# Designing a nanobody against a Clostridium protein

The target is a Clostridium protein listed as "No significant y", or possibly one domain of it.

Target sequence: MAKQNKETTEERKIVKETKYCEVFKAVSIIDDDYYSSIEKIKVKSKNRDEIRFALYKDTFKMERQFIPRSLDLTEKQLLELFGKAIEGKVFSEEFVNLLREKLNKT

Starting nanobody, numbered sequentially along the chain: QVQLVESGGGLVQAGDSLRLSCAASGRTLSSLTSGWFRQALGKEREFVAVINGLSGSTYYTDSVKGRFTISRDNAKNTVYLQMNSLKPEDTAVYYCARSLYLVPDSPLKESQVDYWGQGTQVTVSS

Backbone model:
């Protein structure tokens, strides 16, 4: 019985697909011509969900052109990395307090 | 710098059709999620329709399904709301919205909107 391969009965909608991955959700902030994005992806070769941190740019020829490379991590890896950053004080106390507040409002 | 300008509102009779337009300027926004909200007198602003900028998928609030169609023309940086079979209950100020949230099959929340239009009045008489 392979519960790890079980998906929901409804397929997730794909908002963008490439040779390497399917993208299901994306959020971004804009700074000048750049989009900094967090994306929920499925890596086709691994058949595994990952979180992508990606950069895009509006250029003369193309809106929202992908800027290689992205950072792709499982949620487990991302949580481990954030934990280390908090413990090592890579984030300011002000940032951690504000993040805590945003999490409490979910 | 970024501006959204709605047009096409007006006074119509029940059963009529109307098409709203929302033109964006200052920045090309075709990769963003585009949406429409409305606010009737004495009510909270409510979600109406959304189109995903990457996939083109659409989602509608229940009260407008089958009557309203959201569409876009990326060459004109413009989003439309075709409103058919209008009812007096559709009377509201309609607001265009653009968002950096690219989440399918979900209504857009006001807190997720990055750019708003000024609104255009639609009045449907019985």
């Amino acid at each position: 019985m392979a519960k790890q391969n079980k998906e929901t009965t409804e397929e997730r909608k794909i908002v963008k697909e490439t040779k390497y991955c399917e993208v299901f959700k994306a959020v971004s902030i804009i700074d000048d011509d750049y989009y900094s994005s967090i994306e929920k992806i499925k890596v086709k070769s691994k058949n595994r969900d990952e979180i992508r941190f990606a950069l895009y740019k509006d250029t003369f020829k193309m809106e929202r052109q992908f800027i290689p490379r992205s950072l792709d991590l499982t949620e487990k890896q991302l949580l481990e990395l954030f934990g280390k950053a908090i413990e090592g004080k890579v984030f300011s106390e002000e940032f951690v307090n504000l993040l805590r507040e945003k999490l409490n409002k979910t | 710098q970024v501006q959204l300008v709605e047009s096409g509102g007006g006074l119509v009779q029940a059963g009529d059709s109307l098409r709203l337009s929302c033109a964006a300027s200052g920045r090309t926004l075709s990769s963003l999620t585009s949406g429409w909200f409305r606010q009737a007198l004495g009510k909270e602003r409510e979600f109406v329709a959304v189109i995903n900028g990457l996939s083109g998928s659409t989602y509608y609030t229940d009260s407008v399904k089958g009557r309203f169609t959201i569409s876009r023309d990326n060459a004109k940086n413009t989003v439309y709301l075709q409103m058919n079979s209008l009812k007096p209950e559709d009377t509201a100020v309609y607001y265009c919205a653009r968002s950096l949230y690219l989440v399918p099959d979900s209504p857009l929340k006001e807190s997720q909107v990055d750019y708003w239009g000024q609104g255009t009045q639609v009045t449907v008489s019985s």

Nothing here was measured experimentally; all structures and binding effects are computational predictions.

## Round 1

Is the Ser30→Asn + Leu102→Phe nanobody a poorer binder than the template, the best design so far (here the starting one)?

Prediction: No, it is a better binder, and it becomes the template.

In CDR1, Asn30 keeps serine's backbone hydrogen bond to target Glu63 but loses the other hydrogen bond to it. In CDR3, Phe102 packs against target Ala26 and pairs with its backbone, just as leucine does. These contacts do not explain the gain.

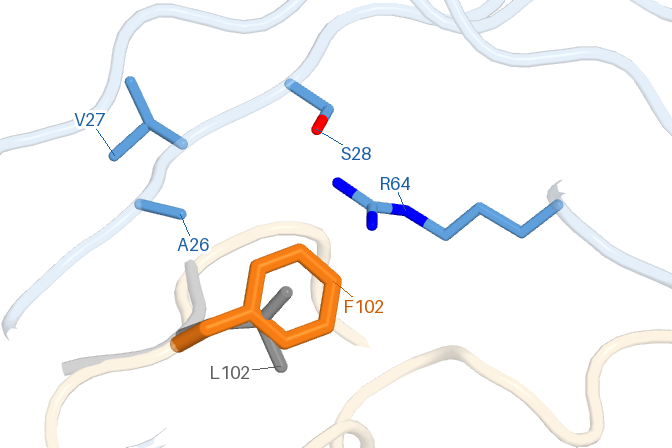
Leu102→Phe beside target Ala26, Val27, Ser28 and Arg64, with the old side chain gray, the new one orange and target residues blue. Here and below, any dashes link polar atoms that lie close in one sampled model; the text follows the consensus of the predictions, so the two can differ.

## Round 2

How should Arg27→Ile + Tyr101→Leu + Tyr115→Gly rank against the template in binding?

Prediction: Far below it.

The variant cannot be placed reliably on the target. In the template, CDR1's Arg27 lies against target Ile30, hydrogen-bonds to the Asp32 backbone and forms a salt bridge with Asp58. Isoleucine can replace only the packing. In CDR3, Tyr101 covers target Val27 and Tyr115 grazes Ile30, so removing their rings may add to the loss.

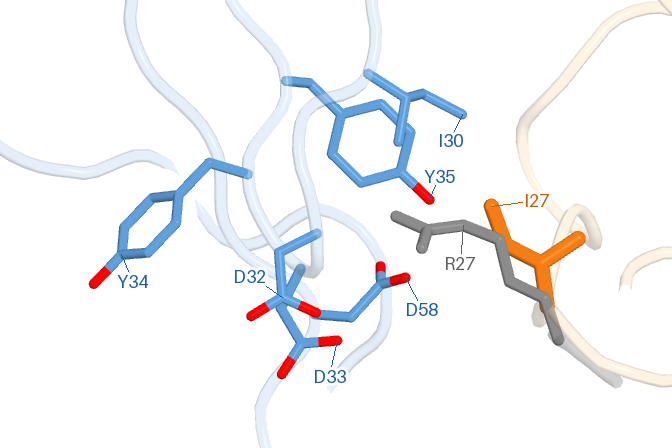
Arg27→Ile, overlaid on the template's pose, with target Ile30, Asp32, Tyr35 and Asp58.

## Round 3

Is complex formation favored or disfavored by Thr28→Arg + Phe102→Asp + Val103→Tyr?

Prediction: Favored. This variant is the new template.

Arg28 adds a salt bridge to threonine's contact with target Glu63. Asp102 keeps its contacts with target Ala26 and gains a salt bridge with Arg64. Tyr103 extends valine's packing from target Lys25 to Val27. Nearby, the nanobody's Ser31 shifts its hydrogen bonds from target Glu63 to Arg64. Matching charges plausibly helps, though no substitution is tested alone.

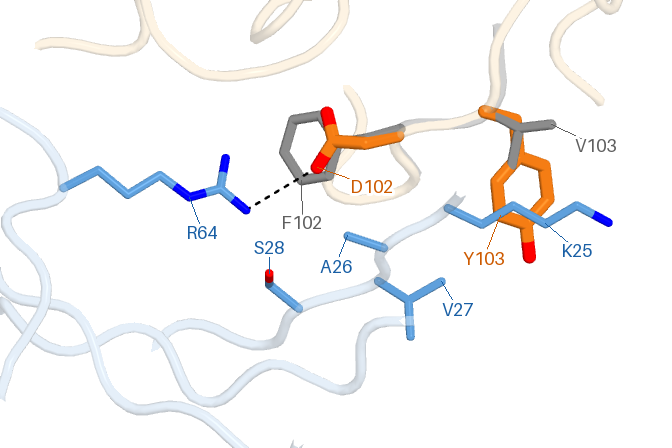
Phe102→Asp + Val103→Tyr with target Lys25, Ala26, Val27 and Arg64.

## Round 4

Does Ser31→Glu + Leu32→Phe + Ser55→Gly help or hurt binding?

Prediction: It hurts greatly.

No dependable binding arrangement emerges. In the template, Ser31 hydrogen-bonds to target Arg64, Leu32 skims target Tyr35 and Arg64, and CDR2's Ser55 pairs with the backbone of target Val15. Larger side chains may crowd CDR1, while glycine may loosen CDR2.

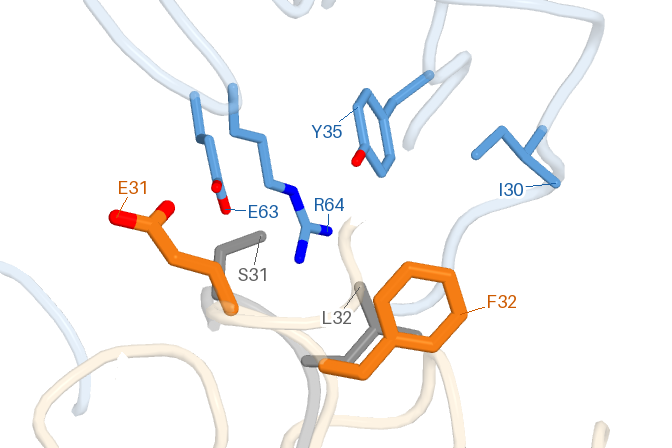
Ser31→Glu + Leu32→Phe with target Tyr35, Glu63 and Arg64.

## Round 5

Is the Leu100→Asn + Asp102→Lys + Pro104→Val variant a poorer binder than the template?

Prediction: Yes, far poorer.

Its position on the target is uncertain. The template's Leu100 pairs with the backbone of target Ser28 and nestles against Ile29, Ile30 and Tyr35, a hydrophobic patch ill suited to asparagine. Lys102 would put a positive charge near target Arg64. Valine also lacks the rigid ring that Pro104 rests on target Lys13 and Val15.

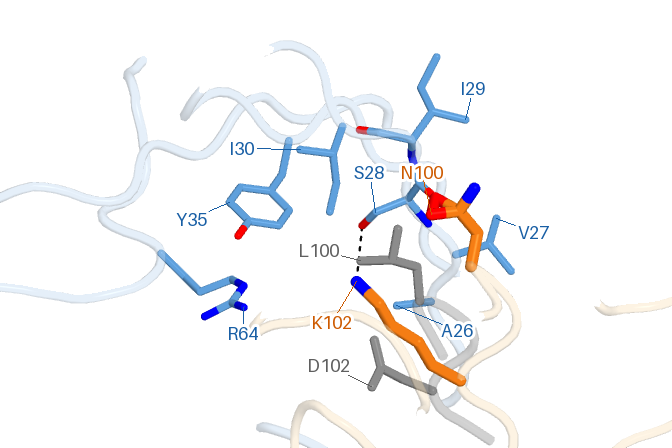
Leu100→Asn + Asp102→Lys with target Ser28, Ile29, Ile30, Tyr35 and Arg64.

## Round 6

How should Arg27→Met + Arg28→Ile + Ser55→Arg rank against the template in binding?

Prediction: Far below it.

The variant has no reliable placement. Neutral side chains at 27 and 28 cannot form the arginines' salt bridges with target Asp58 and Glu63, a likely cost. Arg55 also brings bulk and charge to where serine meets target Val15.

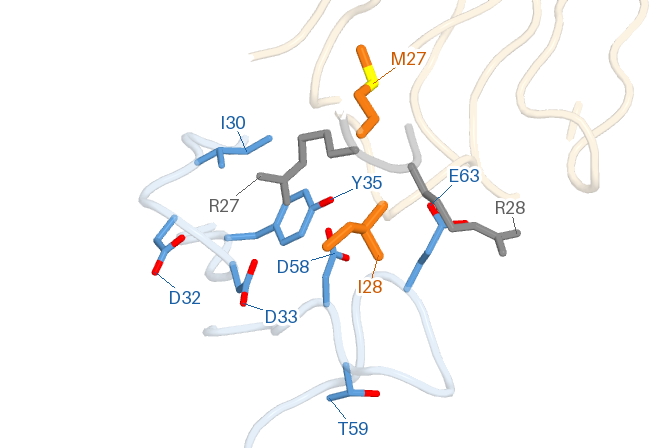
Arg27→Met + Arg28→Ile, overlaid on the template's pose, with target Ile30, Asp32, Asp58 and Glu63.

## Round 7

Is complex formation favored or disfavored by Ser31→Asp + Asp102→Asn + Tyr103→Leu?

Prediction: Disfavored.

Asp31 still touches target Arg64, but loses serine's hydrogen bonds and forms no salt bridge. Neutral Asn102 keeps the backbone pairing with target Ala26 while giving up the Arg64 salt bridge. Leu103 reaches target Lys25 but not Val27. The weakened hold on Arg64 is a plausible cause.

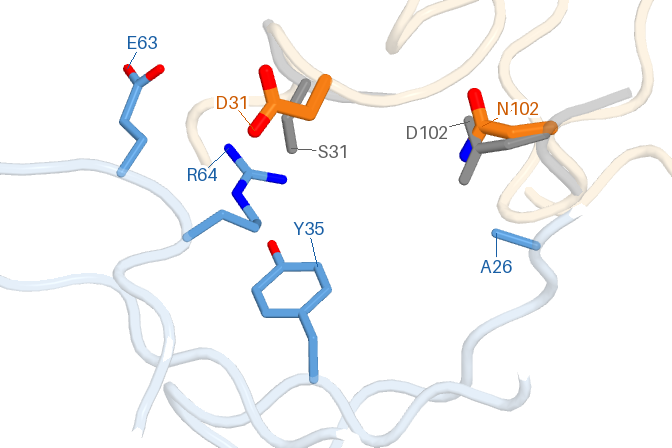
Asp102→Asn + Ser31→Asp with target Ala26, Glu63 and Arg64.

## Round 8

Does Arg28→Tyr + Leu29→Gln + Pro104→Thr help or hurt binding?

Prediction: It hurts.

Tyr28 lies against target Glu63 without arginine's salt bridge, and Gln29, like leucine, only brushes that residue. Thr104 retains little of proline's packing on target Lys13 and Val15. A new salt bridge between the nanobody's Arg27 and target Asp33 apparently does not compensate.

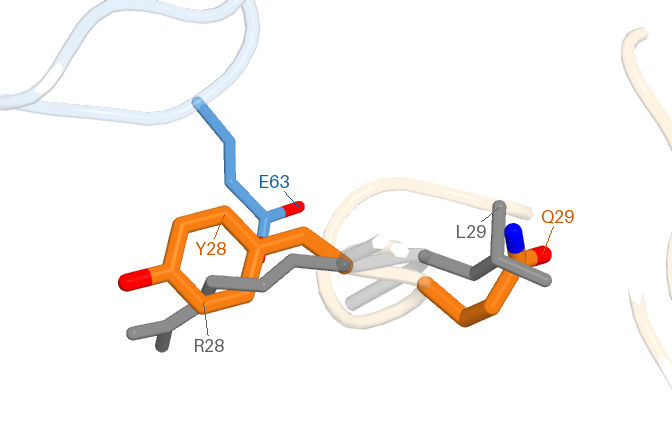
Arg28→Tyr + Leu29→Gln with target Glu63.

## Round 9

Is the Leu100→Asn + Asp102→Lys + Tyr103→Asp variant a poorer binder than the template?

Prediction: Yes, much poorer.

No trustworthy complex is obtained. Asp103 removes the ring lying over target Lys25 and Val27, but the other substitutions recur from round 5, this time with Pro104 intact. That casts suspicion on a polar residue facing target Ile29 and Ile30, a positive one facing Arg64, or both.

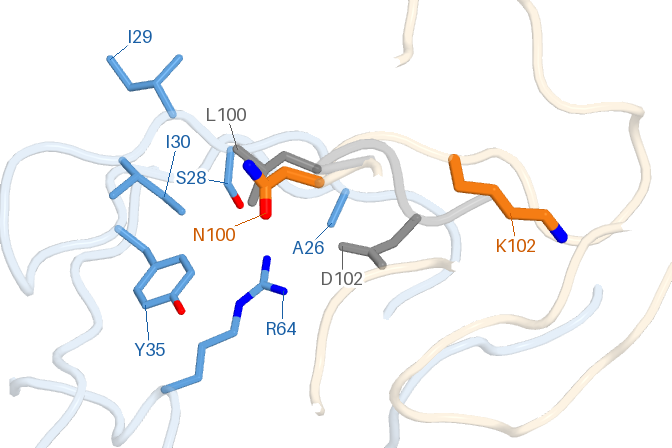
Leu100→Asn + Asp102→Lys, overlaid on the template's pose, with target Ile29, Ile30, Tyr35 and Arg64.

## Round 10

How should Ser31→Phe + Asp102→Phe + Tyr103→Asp rank against the template in binding?

Prediction: Below it.

Phe31 leans on target Glu63 and Arg64 but loses serine's hydrogen bonds. Phe102 keeps its contacts with target Ala26 and forfeits the Arg64 salt bridge. Asp103 trades packing on target Val27 for a salt bridge with Lys25, while the nanobody's Asp105 loses its bridge to target Lys13. The polar losses seem to outweigh the gain.

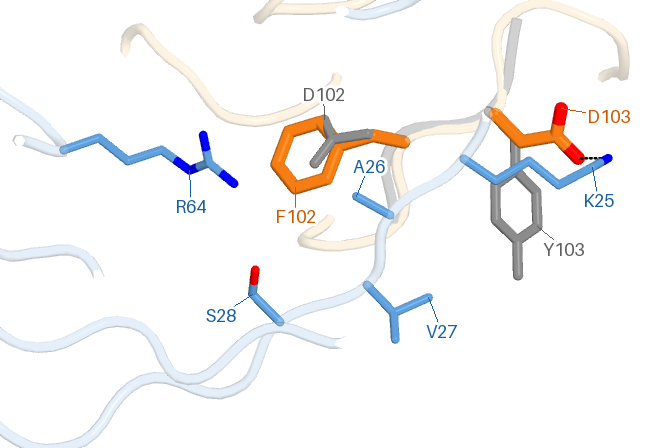
Asp102→Phe + Tyr103→Asp with target Lys25, Ala26, Val27 and Arg64.

## Round 11

Is complex formation favored or disfavored by Arg28→Lys + Asp102→Phe + Tyr103→Asp?

Prediction: Neither; it is about the same, and the template stays.

Lys28 touches target Glu63 without a salt bridge. Phe102 and Asp103 again exchange a bridge to target Arg64 for one to Lys25, and Ser31 loses its hydrogen bonds to target Arg64. The contacts do not readily explain the even result, but the comparison suggests that Phe31 is a liability in round 10.

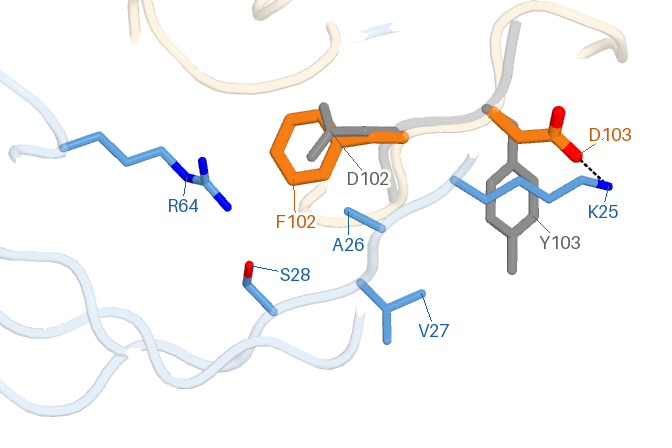
Asp102→Phe + Tyr103→Asp with target Lys25, Ala26, Val27 and Arg64.

## Round 12

Does Leu54→Trp + Ser55→Asn + Tyr103→Leu help or hurt binding?

Prediction: It helps, and this variant becomes the template.

In CDR2, Leu54 touches only target Val15, whereas tryptophan's broad ring also reaches Lys16, Ala26, Tyr56 and Arg64. Asn55 stays against target Val15, swapping backbone pairing there for a hydrogen bond to the Ile14 backbone. Leu103 keeps target Lys25 but lets go of Val27. Elsewhere, Asn52 meets target Val15 and Arg27 hydrogen-bonds to target Tyr35. Tryptophan's wider packing is the likeliest benefit, though it is not isolated.

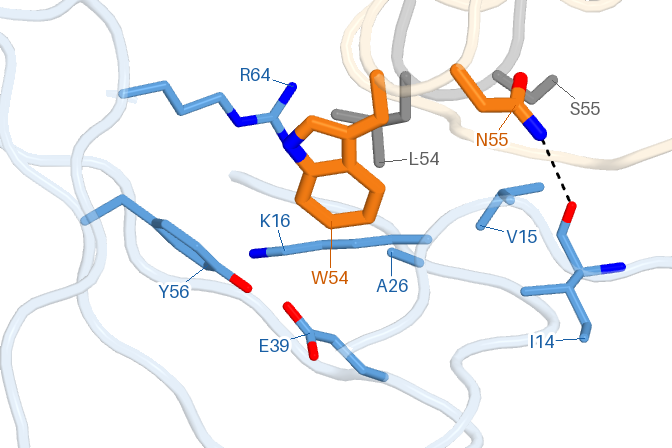
Leu54→Trp + Ser55→Asn with target Ile14, Val15, Lys16, Ala26, Tyr56 and Arg64.

## Round 13

Is the Asn30→Lys + Leu103→Gln variant a poorer binder than the template?

Prediction: Yes, by a wide margin.

Lys30 forms no salt bridge with target Glu63 despite its charge. It keeps the backbone hydrogen bond but loses the other one that Asn30 makes in this template. Gln103 abandons leucine's packing on target Lys25 and only grazes Val15 and Phe24. Either loss could contribute.

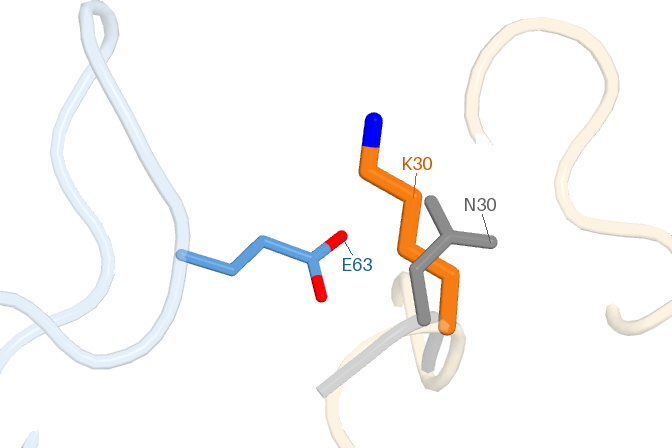
Asn30→Lys with target Glu63.

## Round 14

How should Arg27→Leu + Leu100→His + Tyr101→Ile rank against the template in binding?

Prediction: Far below it.

The binding arrangement cannot be determined with confidence. Leu27 cannot reproduce arginine's polar links to target Asp32, Tyr35 and Asp58. His100 brings a polar ring to the patch around target Ile29 and Ile30, and Ile101 removes the ring covering target Val27.

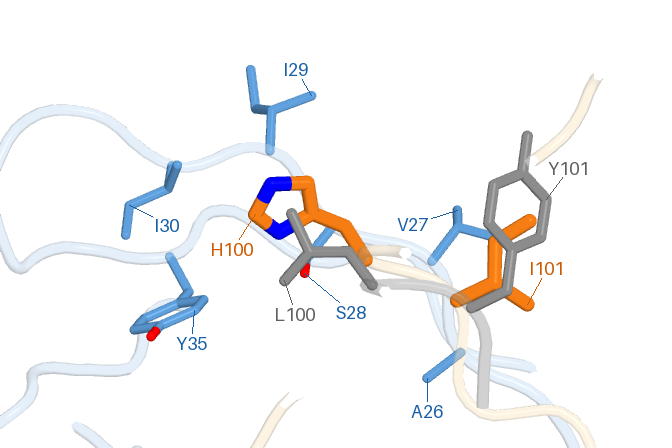
Leu100→His + Tyr101→Ile with target Val27, Ile29, Ile30 and Tyr35.

## Round 15

Is complex formation favored or disfavored by Arg27→Tyr + Tyr115→Phe?

Prediction: Strongly disfavored.

Neither new residue keeps a stable contact with the target, and the nanobody's Leu100 slips off target Tyr35. Tyr115 has only a glancing contact with target Ile30 to lose, so the loss of Arg27's salt bridge and hydrogen bonds is the more probable cause.

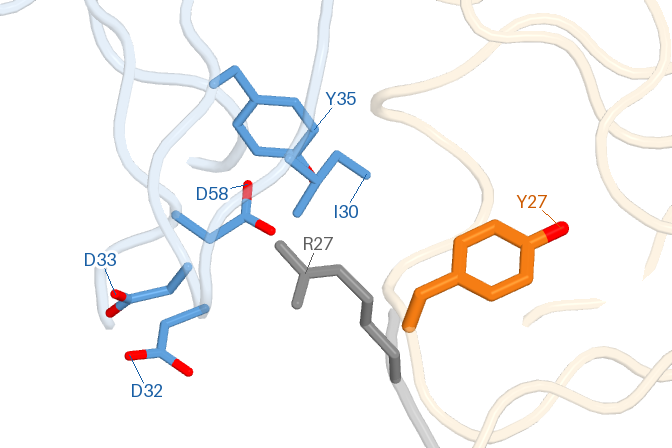
Arg27→Tyr with target Ile30, Asp32, Tyr35 and Asp58.

## Round 16

Does Arg27→Trp + Asp102→Val help or hurt binding?

Prediction: It hurts badly.

Trp27 preserves packing on target Ile30 but none of arginine's polar bonds. Val102 stays paired with target Ala26 and adds Val15, but cannot bridge to Arg64. The nanobody's Trp54 also leaves target Tyr56 and Arg64 and meets Glu39. Nonpolar contact seems a poor replacement for these charge pairs together.

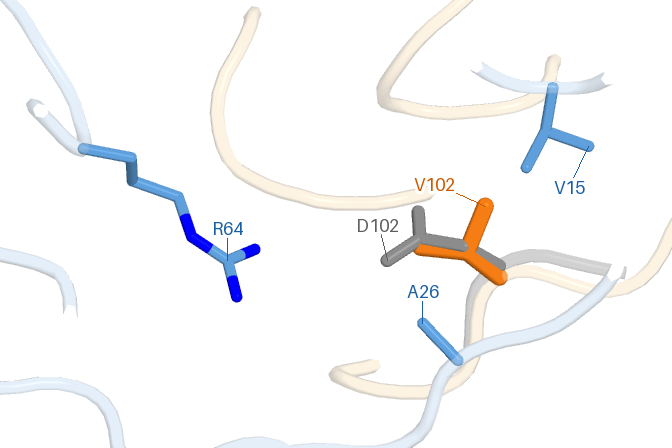
Asp102→Val with target Val15, Ala26 and Arg64.

## Round 17

Is the Leu29→Phe + Asn30→Lys + Ser31→Ala variant a poorer binder than the template?

Prediction: Yes, far poorer.

Phe29 loses leucine's faint contact with target Glu63, and Lys30 touches Glu63 without hydrogen-bonding to it. Ala31 leaves target Arg64, forming a backbone hydrogen bond with Glu63 instead. Arg27 also loses its bond to target Tyr35, suggesting that CDR1 sits less well as a whole.

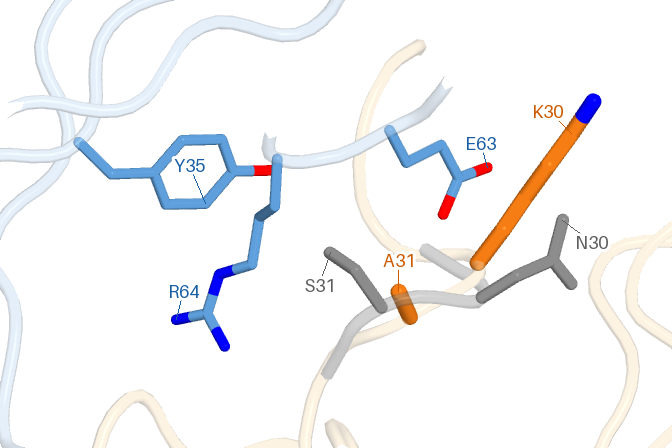
Ser31→Ala + Asn30→Lys with target Tyr35, Glu63 and Arg64.

## Round 18

How should Leu32→Asp + Asn55→Val + Tyr101→Arg rank against the template in binding?

Prediction: Far below it.

No convincing placement results. Asp32 puts a charge where leucine skims target Tyr35 and Arg64. Val55 lacks an amide to hydrogen-bond with the backbone of target Ile14, and Arg101 sets a charged side chain over hydrophobic target Val27. Their separate effects are unknown.

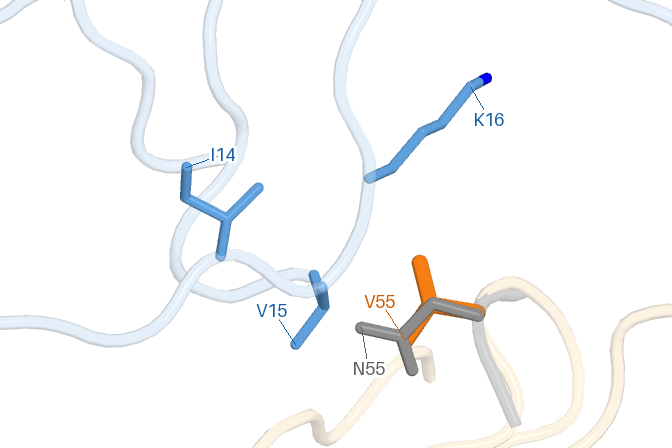
Asn55→Val, overlaid on the template's pose, with target Ile14, Val15 and Lys16.

## Round 19

Is complex formation favored or disfavored by Arg28→Lys + Asp102→Phe + Pro104→Leu?

Prediction: Strongly disfavored.

Lys28 loses the salt bridge with target Glu63 and nearly all contact. Phe102 lies against target Arg64 rather than bridging to it. Leu104 adds target Ile14 to proline's contacts with Lys13 and Val15, but may leave CDR3 less rigid. Round 11 tolerates Lys28 and Phe102, which points toward the proline, although that variant has Asp103 and an earlier template.

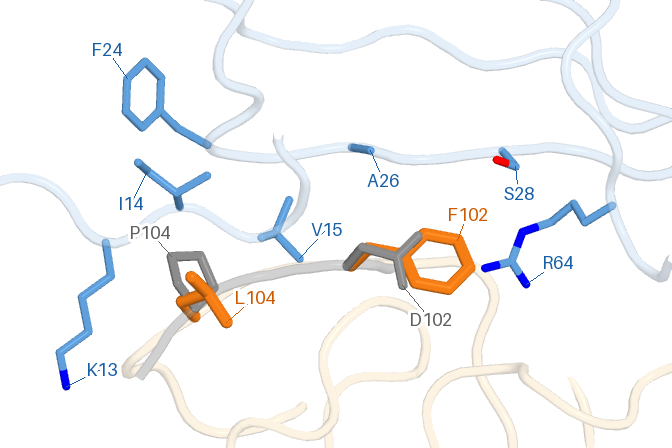
Asp102→Phe + Pro104→Leu with target Lys13, Ile14, Val15, Ala26 and Arg64.

## The best design and what the target wants

The round 12 variant is the best overall and is predicted to bind far better than the start, with a confidently modelled interface. It carries Thr28→Arg + Ser30→Asn + Leu54→Trp + Ser55→Asn + Leu102→Asp + Val103→Leu.

Final nanobody: QVQLVESGGGLVQAGDSLRLSCAASGRRLNSLTSGWFRQALGKEREFVAVINGWNGSTYYTDSVKGRFTISRDNAKNTVYLQMNSLKPEDTAVYYCARSLYDLPDSPLKESQVDYWGQGTQVTVSS

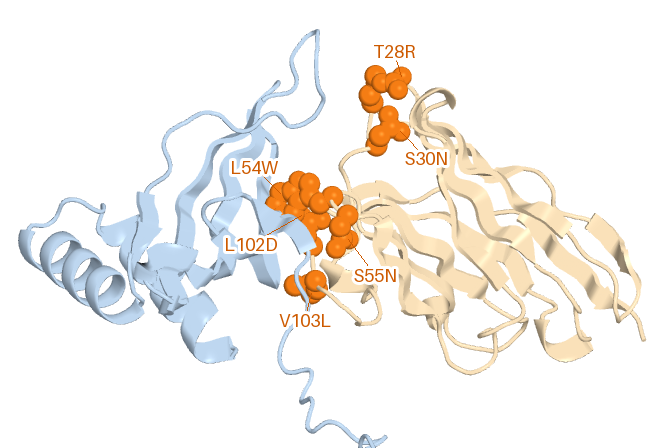
The final complex, with the target pale blue, the nanobody pale orange and side chains that differ from the start as orange spheres.

Substitutions are always tested in groups, so each preference is an inference. In CDR1, the predictions favor Arg27 reaching target Asp32, Tyr35 and Asp58; every variant that replaces it fares far worse. They also favor Arg28 against target Glu63, with small polar residues, Asn30 and Ser31, along Glu63 and Arg64. In CDR2, they favor a large aromatic, Trp54, spanning target Val15 to Tyr56, beside hydrogen-bonding Asn55.

In CDR3, they favor hydrophobic Leu100 on target Ile29, Ile30 and Tyr35, aromatic Tyr101 over target Val27, and rigid Pro104 on target Lys13 and Val15. Position 102 pairs with the backbone of target Ala26 using varied side chains, and aspartate adds a salt bridge to Arg64. Position 103 accepts leucine, tyrosine or aspartate in contact with target Lys25.

The predictions argue against replacing Arg27, Tyr101 or Pro104, and against polar residues at 100, lysine at 30 or 102, and bulky or acidic residues at 31.